# Fitting a minibinder to a Treponema DnaK suppressor protein

How can a small helical binder cover exposed hydrocarbon when charges of both signs lie alongside it? That was the problem posed by this largely helical site on the DnaK suppressor protein of an unclassified Treponema, where leucines and isoleucines mingled with arginines and glutamates. All structures and binding effects described here were computed, not measured.

Target sequence: MTQEFIKEMEALLHEQKKTILESLASQSDEMRDLVKSVESGDEADVAADAIDRTLLTSLGSQDANRLKLIQNTFERISQGKYGYCVACGKEIPEERLRALPYALMCINCASAEERRNR

Starting binder, 63 residues: SPEAREKIRIIADGLMEAVHEGFSKQAMENIDYLMDYYKDDPEMMRGLRRVRRRVEAEIRRLQ

Here is the predicted structure of the unmutated complex.
């Protein structure tokens, strides 16, 4: 997996995070102020943004899960683990990551995990 | 081409996975990204337009 591809996926994830935060900020003045406080609190860390506990408790579960998945993915990028299946260790195809940037497993392991959770 | 068909299959599986997990808005954002990424590849664009229709239909079915 090339550093150029990883930078590309990081940029995609930043855009998705930005879109989520902008949508939240448009909901009310209170949410706008909360989003601003989260964005200003960790500006020195290029690869990571802190997601404030107060912001997460103010979100519906869908938006909270999306932000948590994005943050987890940034952490995996910083650890050099992005793009490798957590179950089998093989590289996840780039096309899968472009469709599902936060994917933790290749399709075979994801399918096997789904069968186990029945 | 077989390569384009395989790429389209992988992409469709990932987007439908996102939809079935409840992340339909993200799936739509990602298909928009993919259509821009492949904008100069007519075969991929034809496949991506079909995938978009499938994803939109599945989102409606789940509502």
């Amino acid at each position: 997996m090339t550093q150029e591809f990883i930078k590309e996926m990081e940029a995609l994830l930043h855009e998705q995070k930005k879109t989520i935060l902008e949508s939240l900020a448009s909901q009310s003045d209170e949410m706008r102020d909360l989003v601003k406080s989260v964005e200003s609190g960790d500006e020195a860390d290029v690869a990571a943004d802190a997601i404030d506990r107060t912001l997460l408790t103010s979100l519906g579960s869908q938006d909270a899960n999306r932000l948590k998945l994005i943050q987890n993915t940034f952490e995996r990028i910083s650890q050099g683990k992005y793009g490798y299946c957590v179950a089998c260790g093989k590289e996840i195809p780039e096309e899968r990551l472009r469709a599902l940037p936060y994917a933790l497993m290749c399709i075979n392991c994801a399918s096997a995990e789904e069968r186990r959770n029945r | 081409s077989p390569e384009a068909r395989e790429k389209i299959r992988i992409i469709a599986d990932g987007l439908m996975e996102a939809v079935h997990e409840g992340f339909s808005k993200q799936a739509m954002e990602n298909i928009d990204y993919l259509m821009d990424y492949y904008k100069d590849d007519p075969e991929m664009m034809r496949g991506l337009r079909r995938v978009r229709r499938r994803v939109e239909a599945e989102i409606r079915r789940l509502q």

Each mutant of the binder was built from, and compared with, the best design so far, called the reference.

## Glu17Lys/Asn30Asp

Glu17, in the binder's first helix, formed a salt bridge with target Arg96 and touched target Leu100. Asn30, in the second helix, hydrogen-bonded to the backbone of target Ala99. The prediction flagged a large affinity loss.

No reliable complex emerged. Lysine probably repelled the arginine, and aspartate cannot donate a hydrogen bond as asparagine does, but the two effects were not separated.

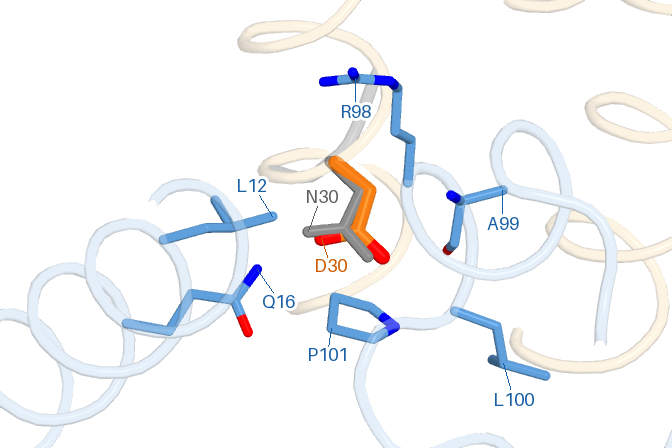
Asn30Asp laid onto the reference pose near target Arg98 and Ala99, with the old side chain gray, the new one orange and target residues blue. Here and below, any dashes link polar atoms that lie close in one sampled model; the text goes by what most predictions agree on, which may be fewer bonds.

## Glu21Met/Tyr37Arg

Glu21, in the first helix, grazed target Gln62 and Tyr102. Tyr37, in the second, lay against target Arg98 and hydrogen-bonded to it. The mutant was predicted to bind more tightly than the reference, and replaced it.

Arg37 formed a salt bridge with target Glu8 and stayed against target Arg98 despite their like charges. Met21 only brushed target Leu69 and Leu100. The bridge may have outweighed the repulsion, though neither mutation was tested alone.

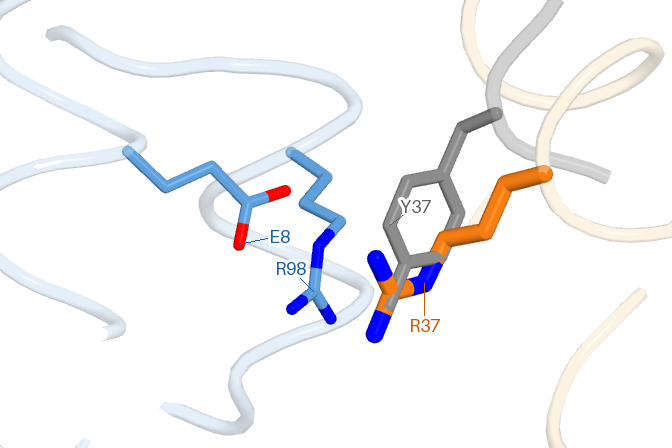
Tyr37Arg with target Glu8 and Arg98.

## Lys7Arg/Asn30Pro

Lys7, in the first helix, rested on target Glu95, while Asn30 hydrogen-bonded to target Gln16 and the target Ala99 backbone. This mutant's computed affinity was far lower than that of the reference.

It had no dependable docking position. Proline, which disrupts helices and cannot donate hydrogen bonds, was a likelier culprit than the conservative change to arginine.

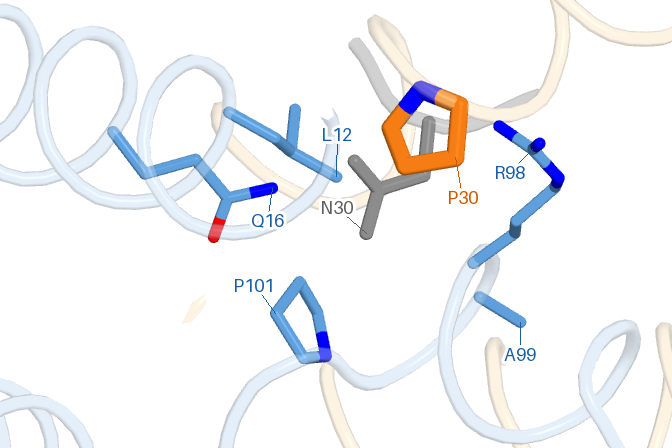
Asn30Pro laid onto the reference pose near target Gln16, Arg98 and Ala99.

## Ile10Asn

Ile10, in the first helix, packed against target Glu95 and Arg96. The model flagged an affinity gain, and Asn10 was carried forward.

Asn10 touched target Pro93, Arg96 and Ile107. Binder Arg9 and Asp13 also reached that isoleucine, and Asp13 gained a salt bridge with target Arg96, while Lys7 left target Glu95. Removing a branched, greasy side chain apparently let the helix settle differently.

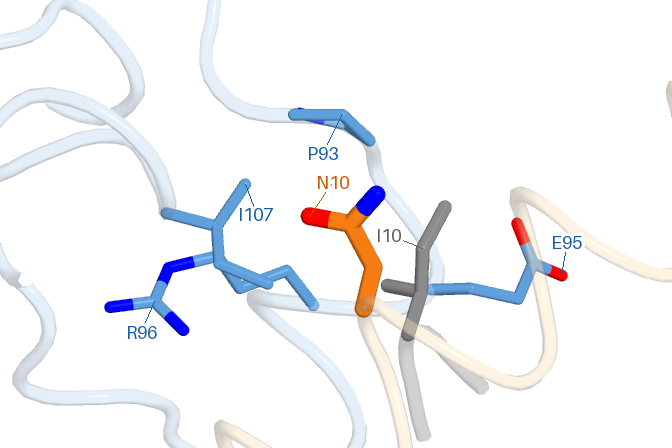
Ile10Asn among target Pro93, Glu95, Arg96 and Ile107.

## Asp13Asn/Phe23Tyr

Asp13 paired with target Arg96 and touched target Ile107. Phe23, in the loop between the two helices, packed against target Ile20, Arg66, Leu69 and Tyr102. The modelled complex was much weaker than that of the reference.

Neutral Asn13 lost the salt bridge, and Tyr23 traded target Ile20 for Gln62. Either the missing charge or a hydroxyl in a mostly nonpolar patch could have been responsible.

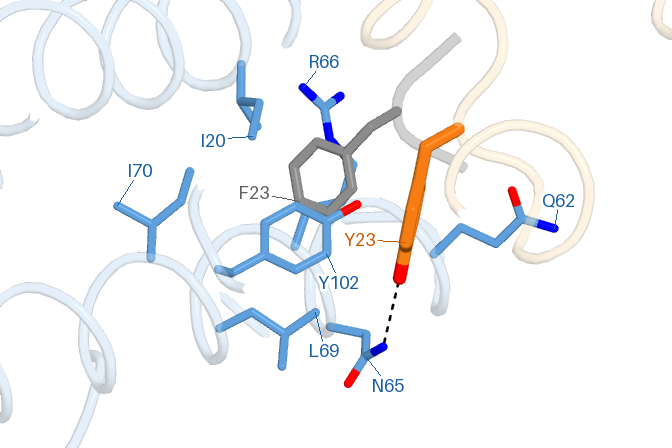
Phe23Tyr near target Ile20, Gln62, Arg66, Leu69 and Tyr102.

## Leu15Met

Leu15, in the first helix, sat against target Ala99. Predicted affinity fell far below that of the reference.

Met15 still touched the alanine, but the second helix lost contacts: Tyr33 with target Glu8, Arg37 with target Arg98, and Tyr38 with target Glu95. Leucine's branched shape may have braced the helices better than flexible methionine.

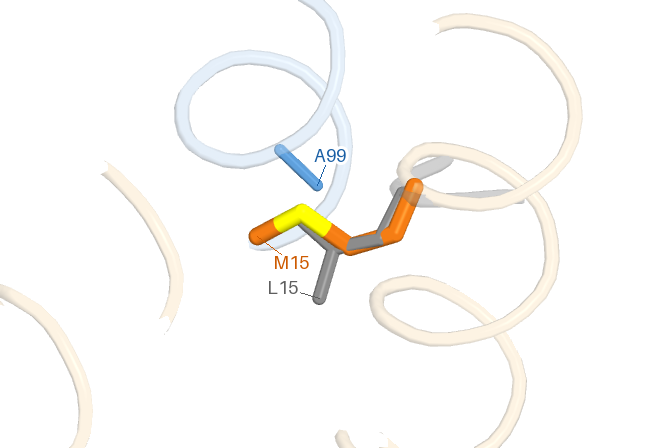
Leu15Met beside target Ala99.

## Asn10Lys/Phe23His

Asn10 lay against target Pro93, Arg96 and Ile107, and Phe23 covered the patch around target Leu69. The calculation flagged a large affinity loss.

The complex could not be modelled with confidence. Lysine would bring positive charge toward target Arg96, and histidine is smaller and more polar than phenylalanine, so both were plausible causes.

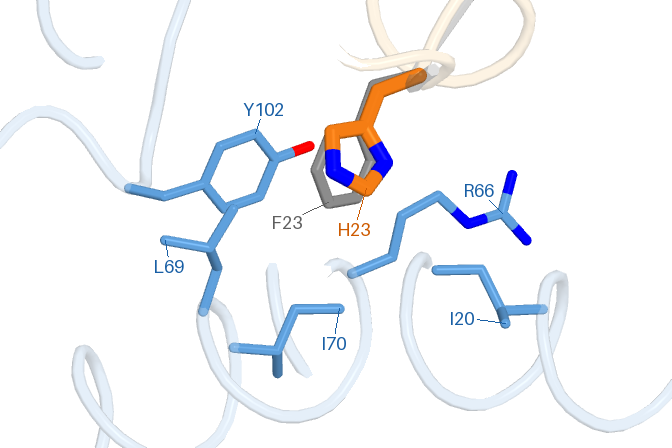
Phe23His laid onto the reference pose near target Ile20, Arg66, Leu69 and Tyr102.

## Ile11Ala/Glu29Ala

Ile11, in the first helix, packed on target Glu95; Glu29, in the second, had no lasting target contact. The mutant was expected to bind less tightly than the reference.

Ala11 hardly reached the target, and Ala29 made no steady contact. Arg9 and Asn10 left target Ile107, and Asp13 lost its salt bridge, suggesting that isoleucine's bulk had helped position the helix.

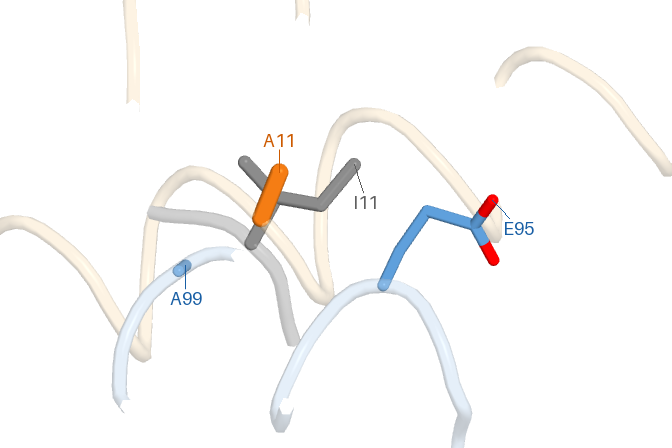
Ile11Ala near target Glu95 and Ala99.

## Arg9Met

Arg9, in the first helix, leaned on target Ile107. The mutant's computed affinity was about the same as that of the reference, which was retained.

Met9 kept that contact, although Asn10 lost its own contact with the isoleucine. A long side chain seemed sufficient here, even without a charge.

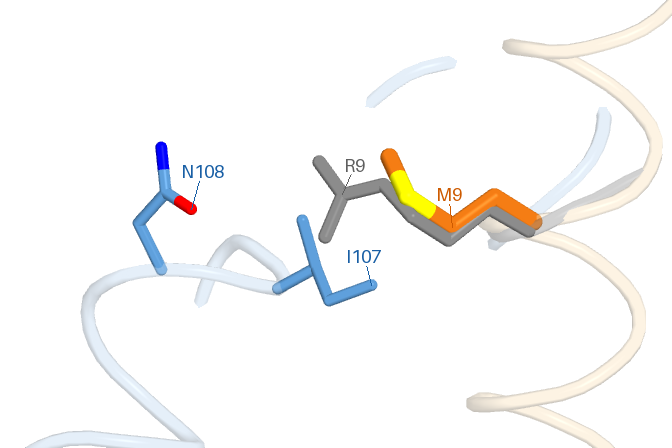
Arg9Met beside target Ile107 and Asn108.

## Asn10Glu

Asn10 touched target Pro93, Arg96 and Ile107. The prediction flagged little or no affinity change, so asparagine stayed.

Glu10 touched the same residues without forming a salt bridge to the arginine. The position apparently tolerated an acid but gained nothing from it.

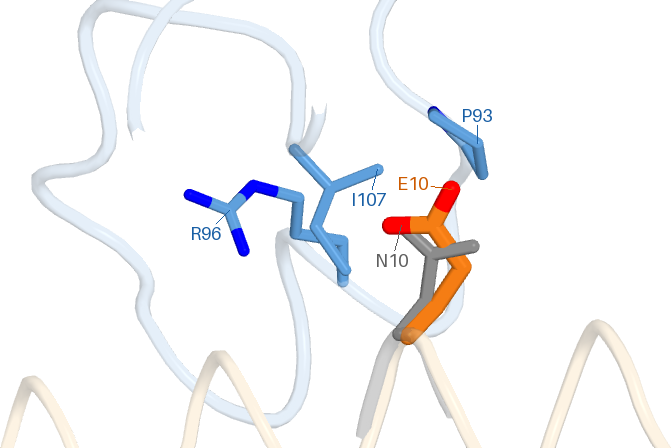
Asn10Glu among target Pro93, Arg96 and Ile107.

## Ile11Thr/Glu29Ile

Ile11 rested on target Glu95, whereas Glu29 had no regular partner on the target. The predicted complex was much weaker than that of the reference.

Ile29 reached target Thr19, but Thr11 only skimmed the surface. As with Ala11, the Asp13 salt bridge disappeared and Arg9 and Asn10 left target Ile107. The repetition pointed to lost bulk at position 11, although position 29 changed both times.

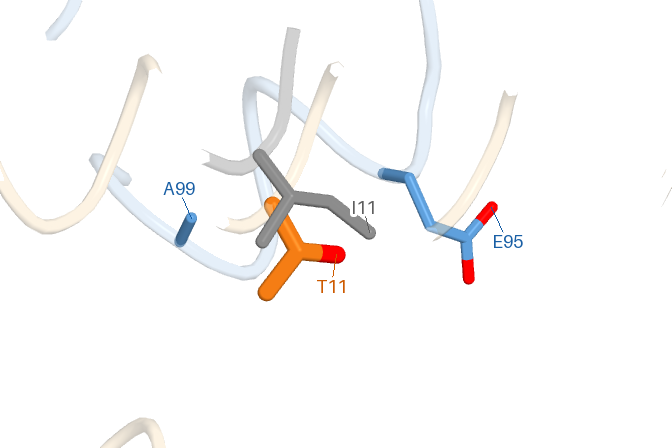
Ile11Thr near target Glu95 and Ala99.

## Gly14Met/Tyr38Phe

Gly14, in the first helix, lightly touched target Arg96, Ala99 and Leu100. Tyr38, in the second, packed on target Glu95 and hydrogen-bonded to it. Modelled affinity was far lower than for the reference.

No convincing binding arrangement was found. Methionine may have been too large where glycine allowed a close approach, and phenylalanine lacked tyrosine's hydrogen-bonding hydroxyl.

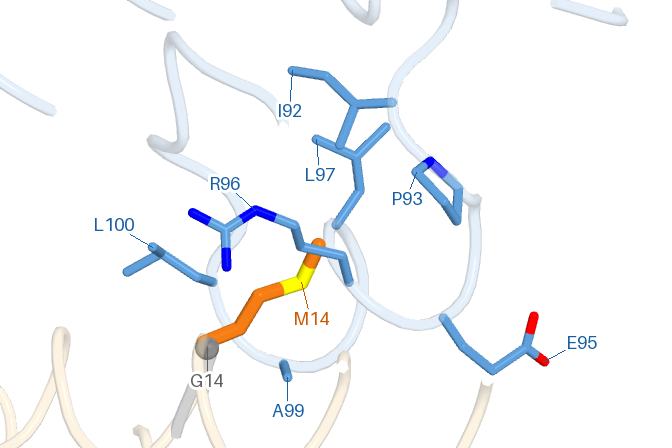
Gly14Met laid onto the reference pose near target Arg96, Ala99 and Leu100.

## Phe23Trp/Asn30Thr

Phe23 packed against target Ile20, Arg66, Leu69 and Tyr102. Asn30 hydrogen-bonded to target Gln16 and the backbone of target Arg98 and Ala99. The model flagged a large affinity loss.

Trp23 made extensive contacts, including a hydrogen bond to target Tyr102, but Thr30 lost asparagine's bonds. Binder Leu34, Arg37 and Tyr38 also lost packing. A bulkier ring or threonine's shorter reach may have unseated the second helix.

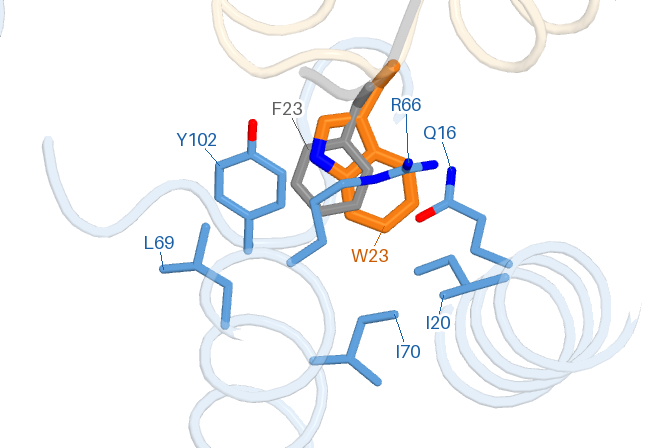
Phe23Trp among target Gln16, Ile20, Arg66, Ile70 and Tyr102.

## Gln26Glu/Asn30Arg

Gln26, early in the second helix, touched target Gln16, while Asn30 bonded to that glutamine and the backbone of target Arg98 and Ala99. The mutant was predicted to bind more tightly than the reference, and took its place.

Glu26 kept its contact and added a salt bridge with target Arg66. Arg30 packed on target Leu12 and preserved the bond to the target Arg98 backbone. Unlike aspartate, proline or threonine, arginine combined long reach with hydrogen-bond donors. That probably helped, though the gain belonged to the pair.

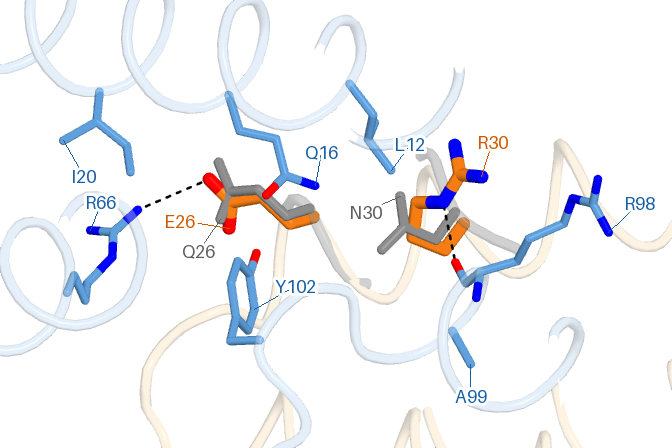
Gln26Glu/Asn30Arg with target Leu12, Gln16, Arg66 and Arg98.

## Arg9Gln/Leu34Arg

Arg9 touched target Ile107 and now hydrogen-bonded to target Asn108. Leu34, in the second helix, packed on target Arg98. Computed affinity dropped far below that of the reference.

Gln9 kept only the packing. Arg34 bridged to target Glu95 but put positive charge beside target Arg98, and Arg30 exchanged its contacts for others. Since position 9 had tolerated methionine, replacing leucine was the more likely cause.

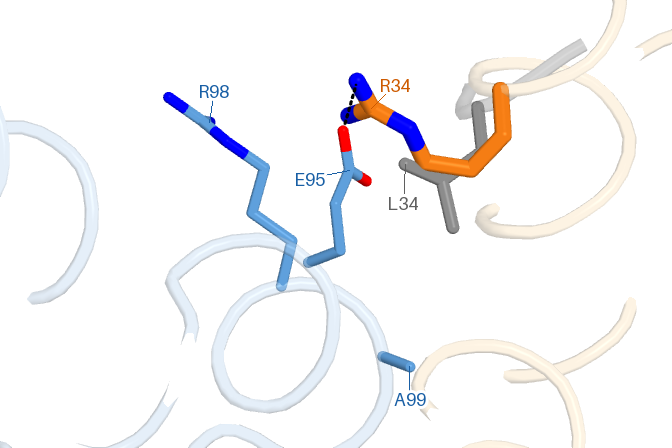
Leu34Arg near target Glu95, Arg98 and Ala99.

## Ile11His/Phe23Met

Ile11 lay against target Glu95, and Phe23 against target Arg66, Ile70 and Tyr102. The prediction flagged a large affinity loss.

His11 hydrogen-bonded to that glutamate, but Asn10 left target Pro93 and Arg96. Met23 exchanged target Ile70 for Leu69. The new bonds apparently could not offset a disturbed first helix, the missing aromatic ring, or both.

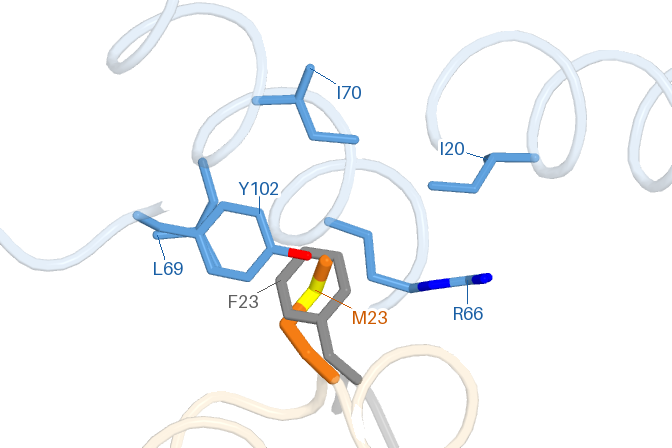
Phe23Met near target Arg66, Leu69, Ile70 and Tyr102.

## What this target wants from a binder

The best design carried Ile10Asn/Glu21Met/Gln26Glu/Asn30Arg/Tyr37Arg. It had a confidently modelled interface and was predicted to bind far more tightly than the starting binder.

Final sequence: SPEAREKIRNIADGLMEAVHMGFSKEAMERIDYLMDRYKDDPEMMRGLRRVRRRVEAEIRRLQ

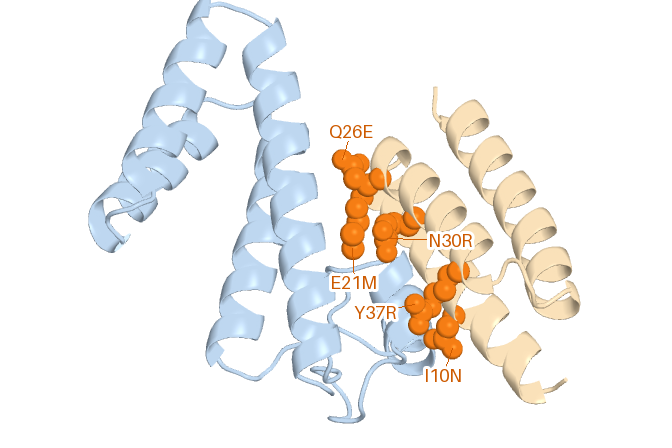
The whole final complex, with the target pale blue, the binder pale orange and the mutated side chains as orange spheres.

The predictions favored acids facing the target's arginines: binder Asp13 and Glu17 at Arg96, and binder Glu26 at Arg66. Position 10 did better with asparagine or glutamate than with isoleucine, and position 30 suited a hydrogen-bond donor able to reach the target backbone. Met21 and Arg37 were favored as a pair, although the final model no longer showed Arg37's salt bridge.

For packing, the predictions favored keeping binder Ile11, Leu15, Phe23 and Leu34, with tiny Gly14 and hydrogen-bonding Tyr38. Of these, only Leu15 was tested alone, and even methionine was a poor substitute.

They argued, mostly through paired mutations, against lysine near target Arg96, proline in the second helix, smaller or more polar residues at position 11, and replacing Phe23. A new contact was seldom enough when established ones were lost elsewhere.